# A nanobody against bacterial ribosomal protein bL17

The surface this nanobody covers on bL17, a protein of the large ribosomal subunit, consists of two helical segments, an adjoining glycine-rich loop and the C-terminal tail. CDR2 lies along the helices, CDR3 follows the loop, and framework residues reach one helix and the tail.

Target sequence: MRHRKSGRKLGRTSSHRKALFSNMVASLVTYGRIETTEAKAKELRSIAERTINWGVGVSELLGKEPSQLSKEEQAKLVHARRMAQRVLKNEDALRLLFSEVAPKLAGRPGGYTRVLKTRNRRGDAAPMAFIELVTARAS

Starting nanobody: EVQLVESGGGQVETGGSLRLSCQASGSISGIKAMAWFRQRPGKEREFVATIFLKSGVATYGSSVKGRFTISRDNAKSTVYLQMNSLKPEDTAVYYCYAPRRYTESWGQGTQVTVSS

Numbering is sequential along each chain, with no antibody scheme applied. Every structure and binding outcome here is a prediction, unsupported by measurement. Each round makes two replacements in the working design, initially the starting nanobody, and they are carried forward only if predicted binding improves. Replacements always refer to the binder.

## Round 1: A58V/P99I

A58 in CDR2 grazes target G63, while P99 in CDR3 rests against target G107 and R108. The predicted affinity of A58V/P99I is severely compromised.

The variant cannot be placed reliably on the target. Proline restricts the backbone, so losing it may unsettle CDR3, though the added bulk at 58 could also contribute.

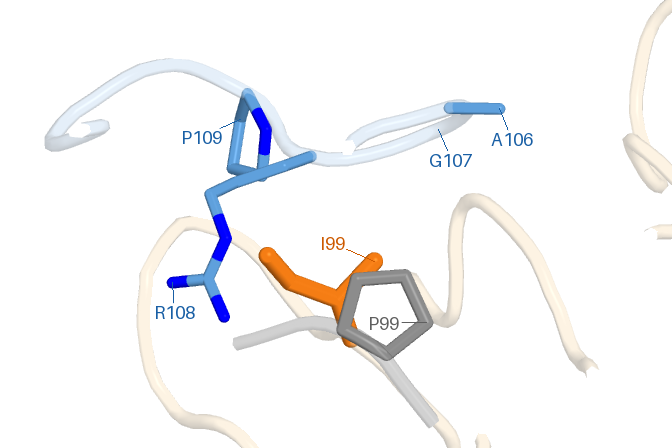
P99I beside target G107, R108 and P109, with the variant laid onto the earlier pose (old side chain gray, new one orange, target blue). Throughout, dashed lines are the polar contacts of just the one model drawn; the text counts only contacts that most of the models share.

## Round 2: Y97W/T103E

Both binder residues hydrogen-bond to target R108, Y97 directly and T103 through its backbone. Given Y97W/T103E, the variant is expected to fall far short of the working design in binding.

W97 leans on target L105 instead, and E103 only brushes R108, forming no salt bridge despite its charge. Both hydrogen bonds are gone, and the larger indole may also fit poorly.

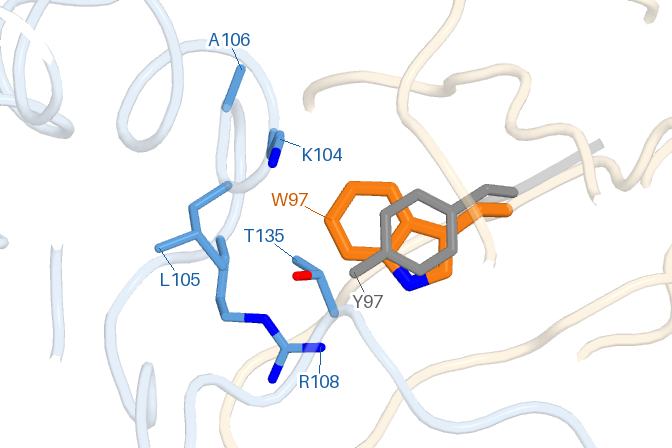
Y97W near target K104, L105 and R108.

## Round 3: T50L/S55H

In CDR2, T50 lightly touches target P103 and A106, and S55 hydrogen-bonds to target E60. Built from the working design, T50L/S55H is modelled as much the weaker binder.

No dependable pose emerges. Leucine adds nonpolar bulk and histidine replaces a short hydroxyl with a ring; either might disturb how CDR2 sits.

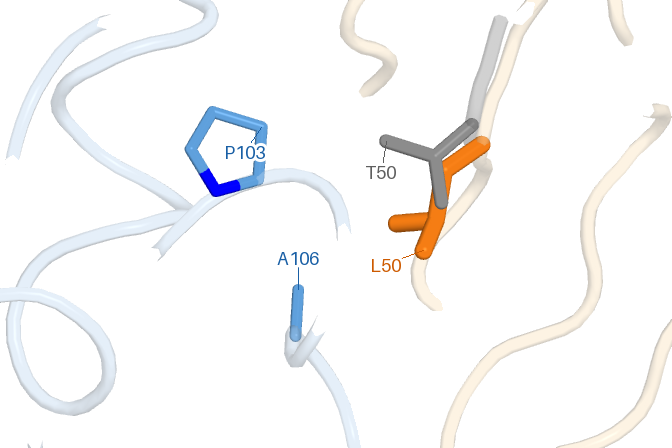
T50L beside target P103 and A106.

## Round 4: A58T/T103S

A58 has its faint contact with target G63, and binder T103 its backbone bond to target R108. Think of A58T/T103S as neutral for predicted binding, so it is not kept.

T58 still just grazes G63, while S103 makes no lasting contact. The backbone bond from 103 therefore seems dispensable.

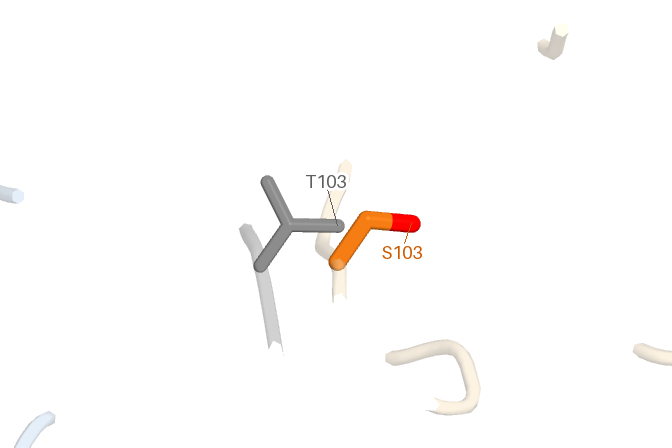
T103S with the old binder laid onto the new pose, and no target residue close enough to draw.

## Round 5: T50S/F52V

Next to the lightly engaged T50, binder F52 lies against target S59, E60 and A106. Predicted affinity for T50S/F52V is heavily compromised.

The complex has no trustworthy pose. Both side chains shrink, and valine probably cannot span the helix and loop as the phenyl ring does, although the two effects are not separated.

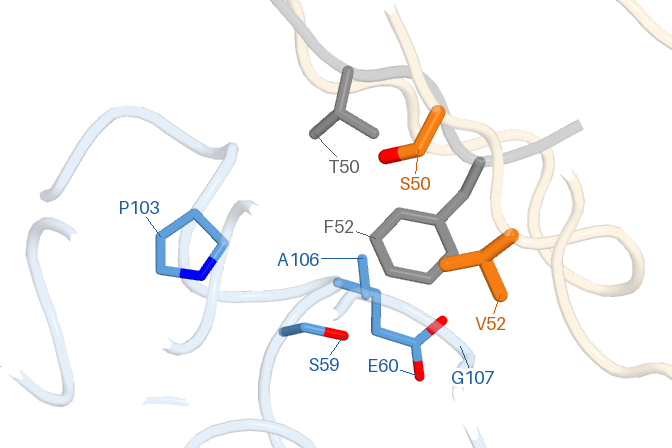
F52V and T50S near target S59, E60, P103 and A106.

## Round 6: R100K/Y102R

In CDR3, the R100 backbone bonds to target R108, and Y102 rests on target G111. With R100K/Y102R, the variant is expected to roughly equal the working design in binding, and is set aside.

Neither new residue holds a contact, and binder R101 loses its hydrogen bond to the backbone of target P109. That so much can go suggests this stretch of CDR3 contributes little.

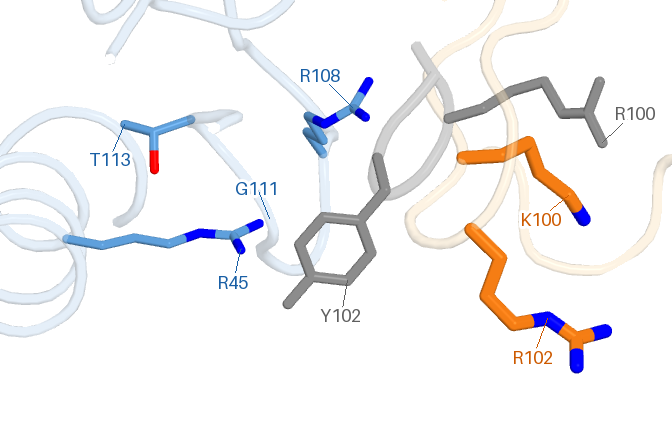
R100K and Y102R near target R108, G111 and T113.

## Round 7: V57T/T103S

Binder V57 nestles against target E60, G63 and K64, and binder T103 bonds to target R108 by its backbone. The V57T/T103S variant is predicted to bind far more weakly than the working design.

S103 keeps the bond this time, while T57 retains E60 and G63 but loses K64. Since T103S was tolerated in round 4, V57T is the likelier cause. Threonine has valine's shape but swaps a methyl for a hydroxyl, which may suit this spot poorly.

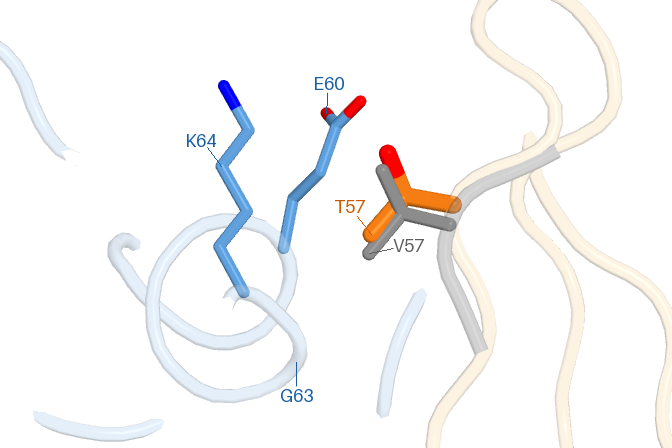
V57T beside target E60, G63 and K64.

## Round 8: S55T/V57G

Binder S55 and V57 both meet target E60, by a hydrogen bond and by packing respectively. Think of S55T/V57G as a large downgrade to predicted binding.

The binder's position becomes uncertain. Threonine keeps a hydroxyl, whereas glycine removes the whole side chain and loosens the backbone, making V57G the more plausible, though unproven, cause.

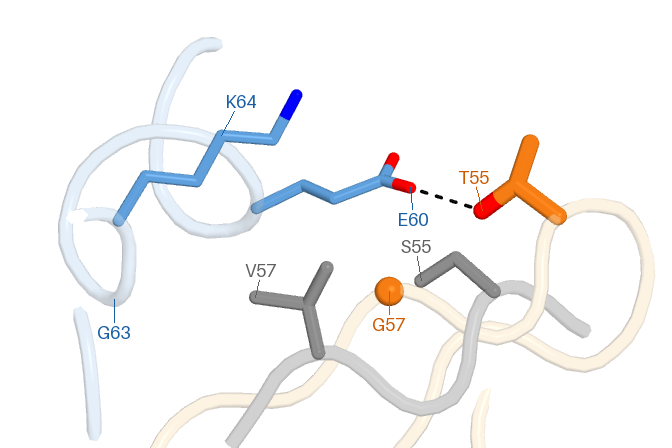
V57G and S55T near target E60, G63 and K64.

## Round 9: R100W/R101W

The backbone of binder R100 bonds to target R108, while R101 lies against target P109 and hydrogen-bonds to its backbone. Predicted affinity for R100W/R101W is compromised.

W100 finds no stable partner and W101 only skims P109, although binder Y102 gains contact with target G110. Round 6 lost the same hydrogen bonds without penalty, so the contacts explain little; two bulky rings may simply be awkward here.

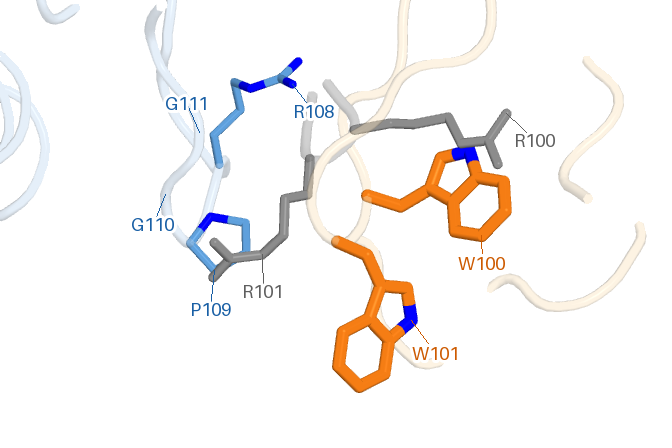
R101W and R100W near target R108, P109 and G110.

## Round 10: Y102W/T103G

Binder Y102 sits against target G111, next to the backbone bond from T103 to target R108. Given Y102W/T103G, the variant is expected to about match the working design in binding, and is not adopted.

W102 makes no persistent contact, G103 only brushes R108, and binder R101 again loses its bond to target P109. This part of CDR3 once more looks forgiving.

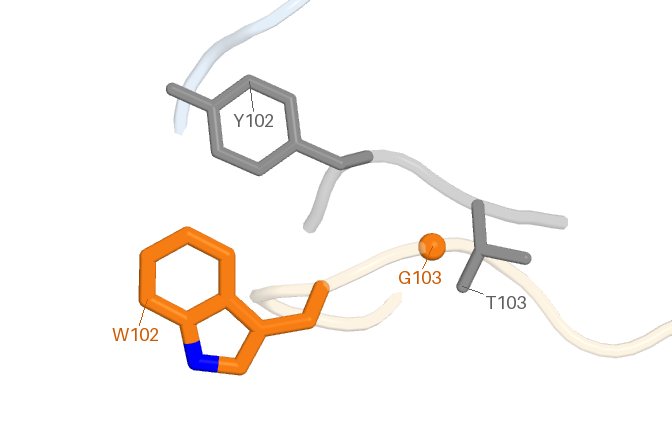
Y102W and T103G with the old binder laid onto the new pose, and no target residue close enough to draw.

## Round 11: F52W/S55P

Binder F52 covers target S59, E60 and A106, with S55 bonded to E60. Derived from the working design, F52W/S55P is computed to be the weaker binder by a wide margin.

No credible pose is found. Tryptophan may be too large for the space, while proline removes the hydroxyl and constrains the CDR2 turn.

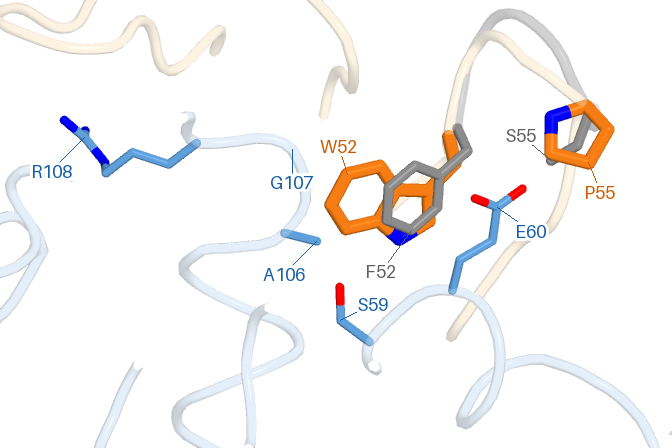
F52W and S55P near target S59, E60 and A106, with the variant laid onto the earlier pose.

## Round 12: T50I/T103V

Binder T50 skims target P103 and A106, and binder T103 has its backbone bond to target R108. Think of T50I/T103V as a major downgrade to modelled binding.

I50 presses against A106, and V103 has no lasting contact. Because serine and glycine were tolerated at 103, suspicion falls on isoleucine, which offers no hydrogen bond to nearby target backbone. Valine is not cleared, however.

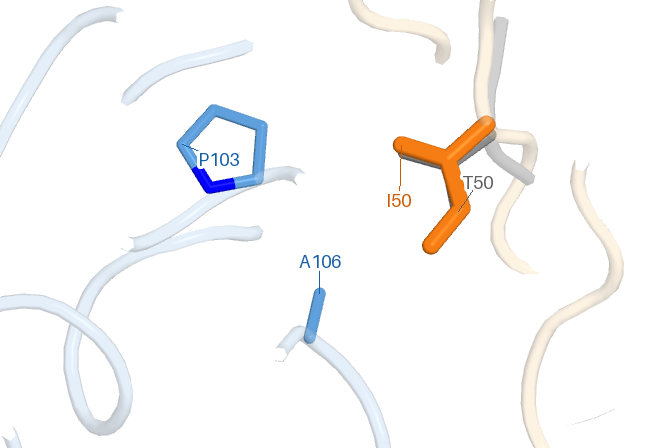
T50I beside target P103 and A106.

## Round 13: F52K/A58N

Binder F52 bridges target S59, E60 and A106, while A58 just reaches target G63. Predicted affinity for F52K/A58N is badly compromised.

The variant has no well-defined placement. Lysine could in principle pair with E60, but it probably cannot replace the ring's broad packing surface. A58N may add to the loss.

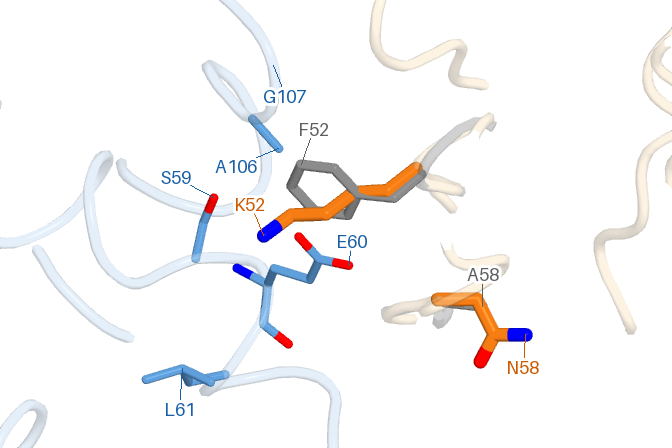
F52K and A58N near target S59, E60 and A106, with the variant laid onto the earlier pose.

## Round 14: S55F/Y97W

Binder S55 hydrogen-bonds to target E60, and Y97 to target R108. With S55F/Y97W, the variant is expected to fall well short of the working design in binding.

The pose is too uncertain to read contacts from. Both replacements trade a hydroxyl-bearing side chain for something larger, and both positions have already figured in steep predicted losses, so either could be responsible.

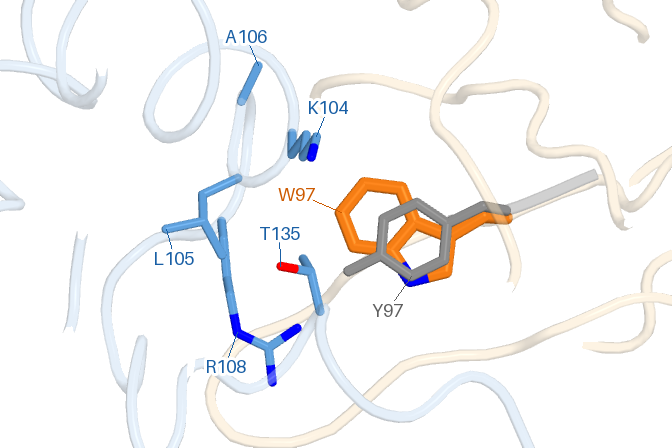
Y97W near target K104, L105 and R108.

## Round 15: T59L/Y97N

Binder T59 in CDR2 touches only target P103, and Y97 hydrogen-bonds to target R108. Built from the working design, T59L/Y97N is predicted to be the stronger binder, and it becomes the new working design.

L59 keeps P103 and extends to target S59, L62 and G63, while N97 makes no stable contact. The gain plausibly comes from leucine filling a largely nonpolar patch between the helices, though Y97N may also help. The hydrogen bond from 97 appears inessential, which points to bulk as tryptophan's possible problem there.

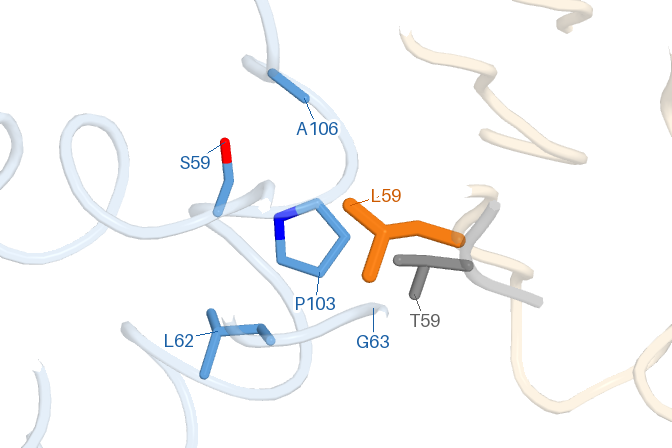
T59L among target S59, L62, G63 and P103.

## Round 16: V57T/L59T

Binder V57 lies against target E60, G63 and K64, and L59 against target S59, L62, G63 and P103. Think of V57T/L59T as a steep downgrade to predicted binding; the working design keeps V57 and L59.

T57 again loses K64, and T59 falls back to P103 alone. Both side chains become more polar and cover less of the helix. This fits rounds 7 and 15 without isolating either position.

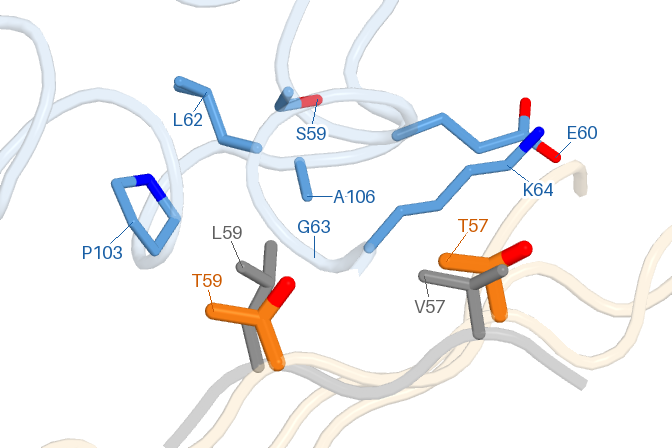
L59T and V57T near target L62, G63, K64 and P103.

## Round 17: T50N/R100Y

Binder T50 lightly contacts target P103 and A106, and R100 now only grazes target R108 and P109. Predicted affinity for T50N/R100Y is improved, and both replacements are carried forward.

N50 hydrogen-bonds to the backbone of P103 and A106, whereas Y100 holds no contact. The amide is the likelier source of the gain, since it can reach backbone groups that serine may be too short for and that leucine and isoleucine cannot bond to. An indirect effect of Y100 remains possible.

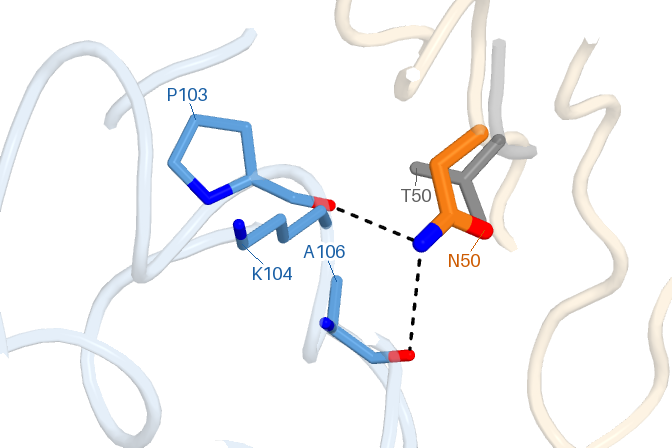
T50N beside target P103, K104 and A106.

## The resulting design

The best design overall carries T50N/T59L/Y97N/R100Y. It is predicted to bind far better than the starting nanobody, with a confidently modelled interface.

Final nanobody: EVQLVESGGGQVETGGSLRLSCQASGSISGIKAMAWFRQRPGKEREFVANIFLKSGVALYGSSVKGRFTISRDNAKSTVYLQMNSLKPEDTAVYYCNAPYRYTESWGQGTQVTVSS

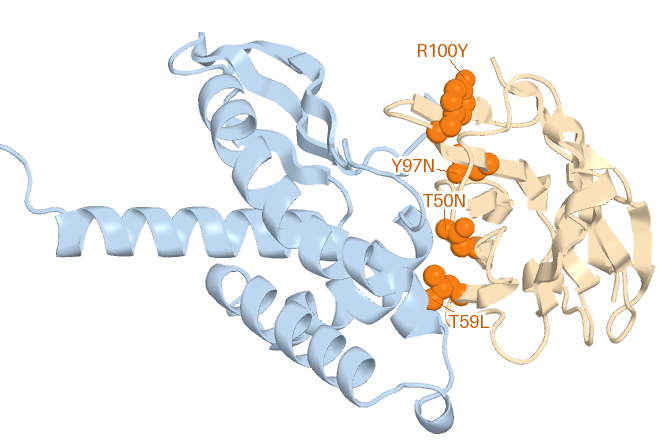
The whole final complex, with the target pale blue, the binder pale orange and the side chains that differ from the start as orange spheres.

## What this target wants from a binder

The predictions favor a closely fitted CDR2. That means an amide at 50 for the backbone of target P103 and A106, phenylalanine at 52 across target S59, E60 and A106, and serine at 55 for E60. Aliphatic V57 and L59 cover the helix around target G63, with L59 also reaching P103.

The framework supplies the surrounding contacts, none of them varied here: binder F37 meets target K104 and T135, F47 meets target P103 and K104, and R45 meets target A138. In CDR3, P99 rests on target R108, and E104, initially paired with target R114, now forms a salt bridge with R108. Binder positions 100, 102 and 103 appear more permissive.

The predictions argue against large hydrophobic residues at 50, replacing F52 or S55, threonine or glycine at 57, isoleucine at 99, and tryptophan at 97 or at 100 and 101 together. Because every replacement came with a partner, these preferences are inferences from pairs.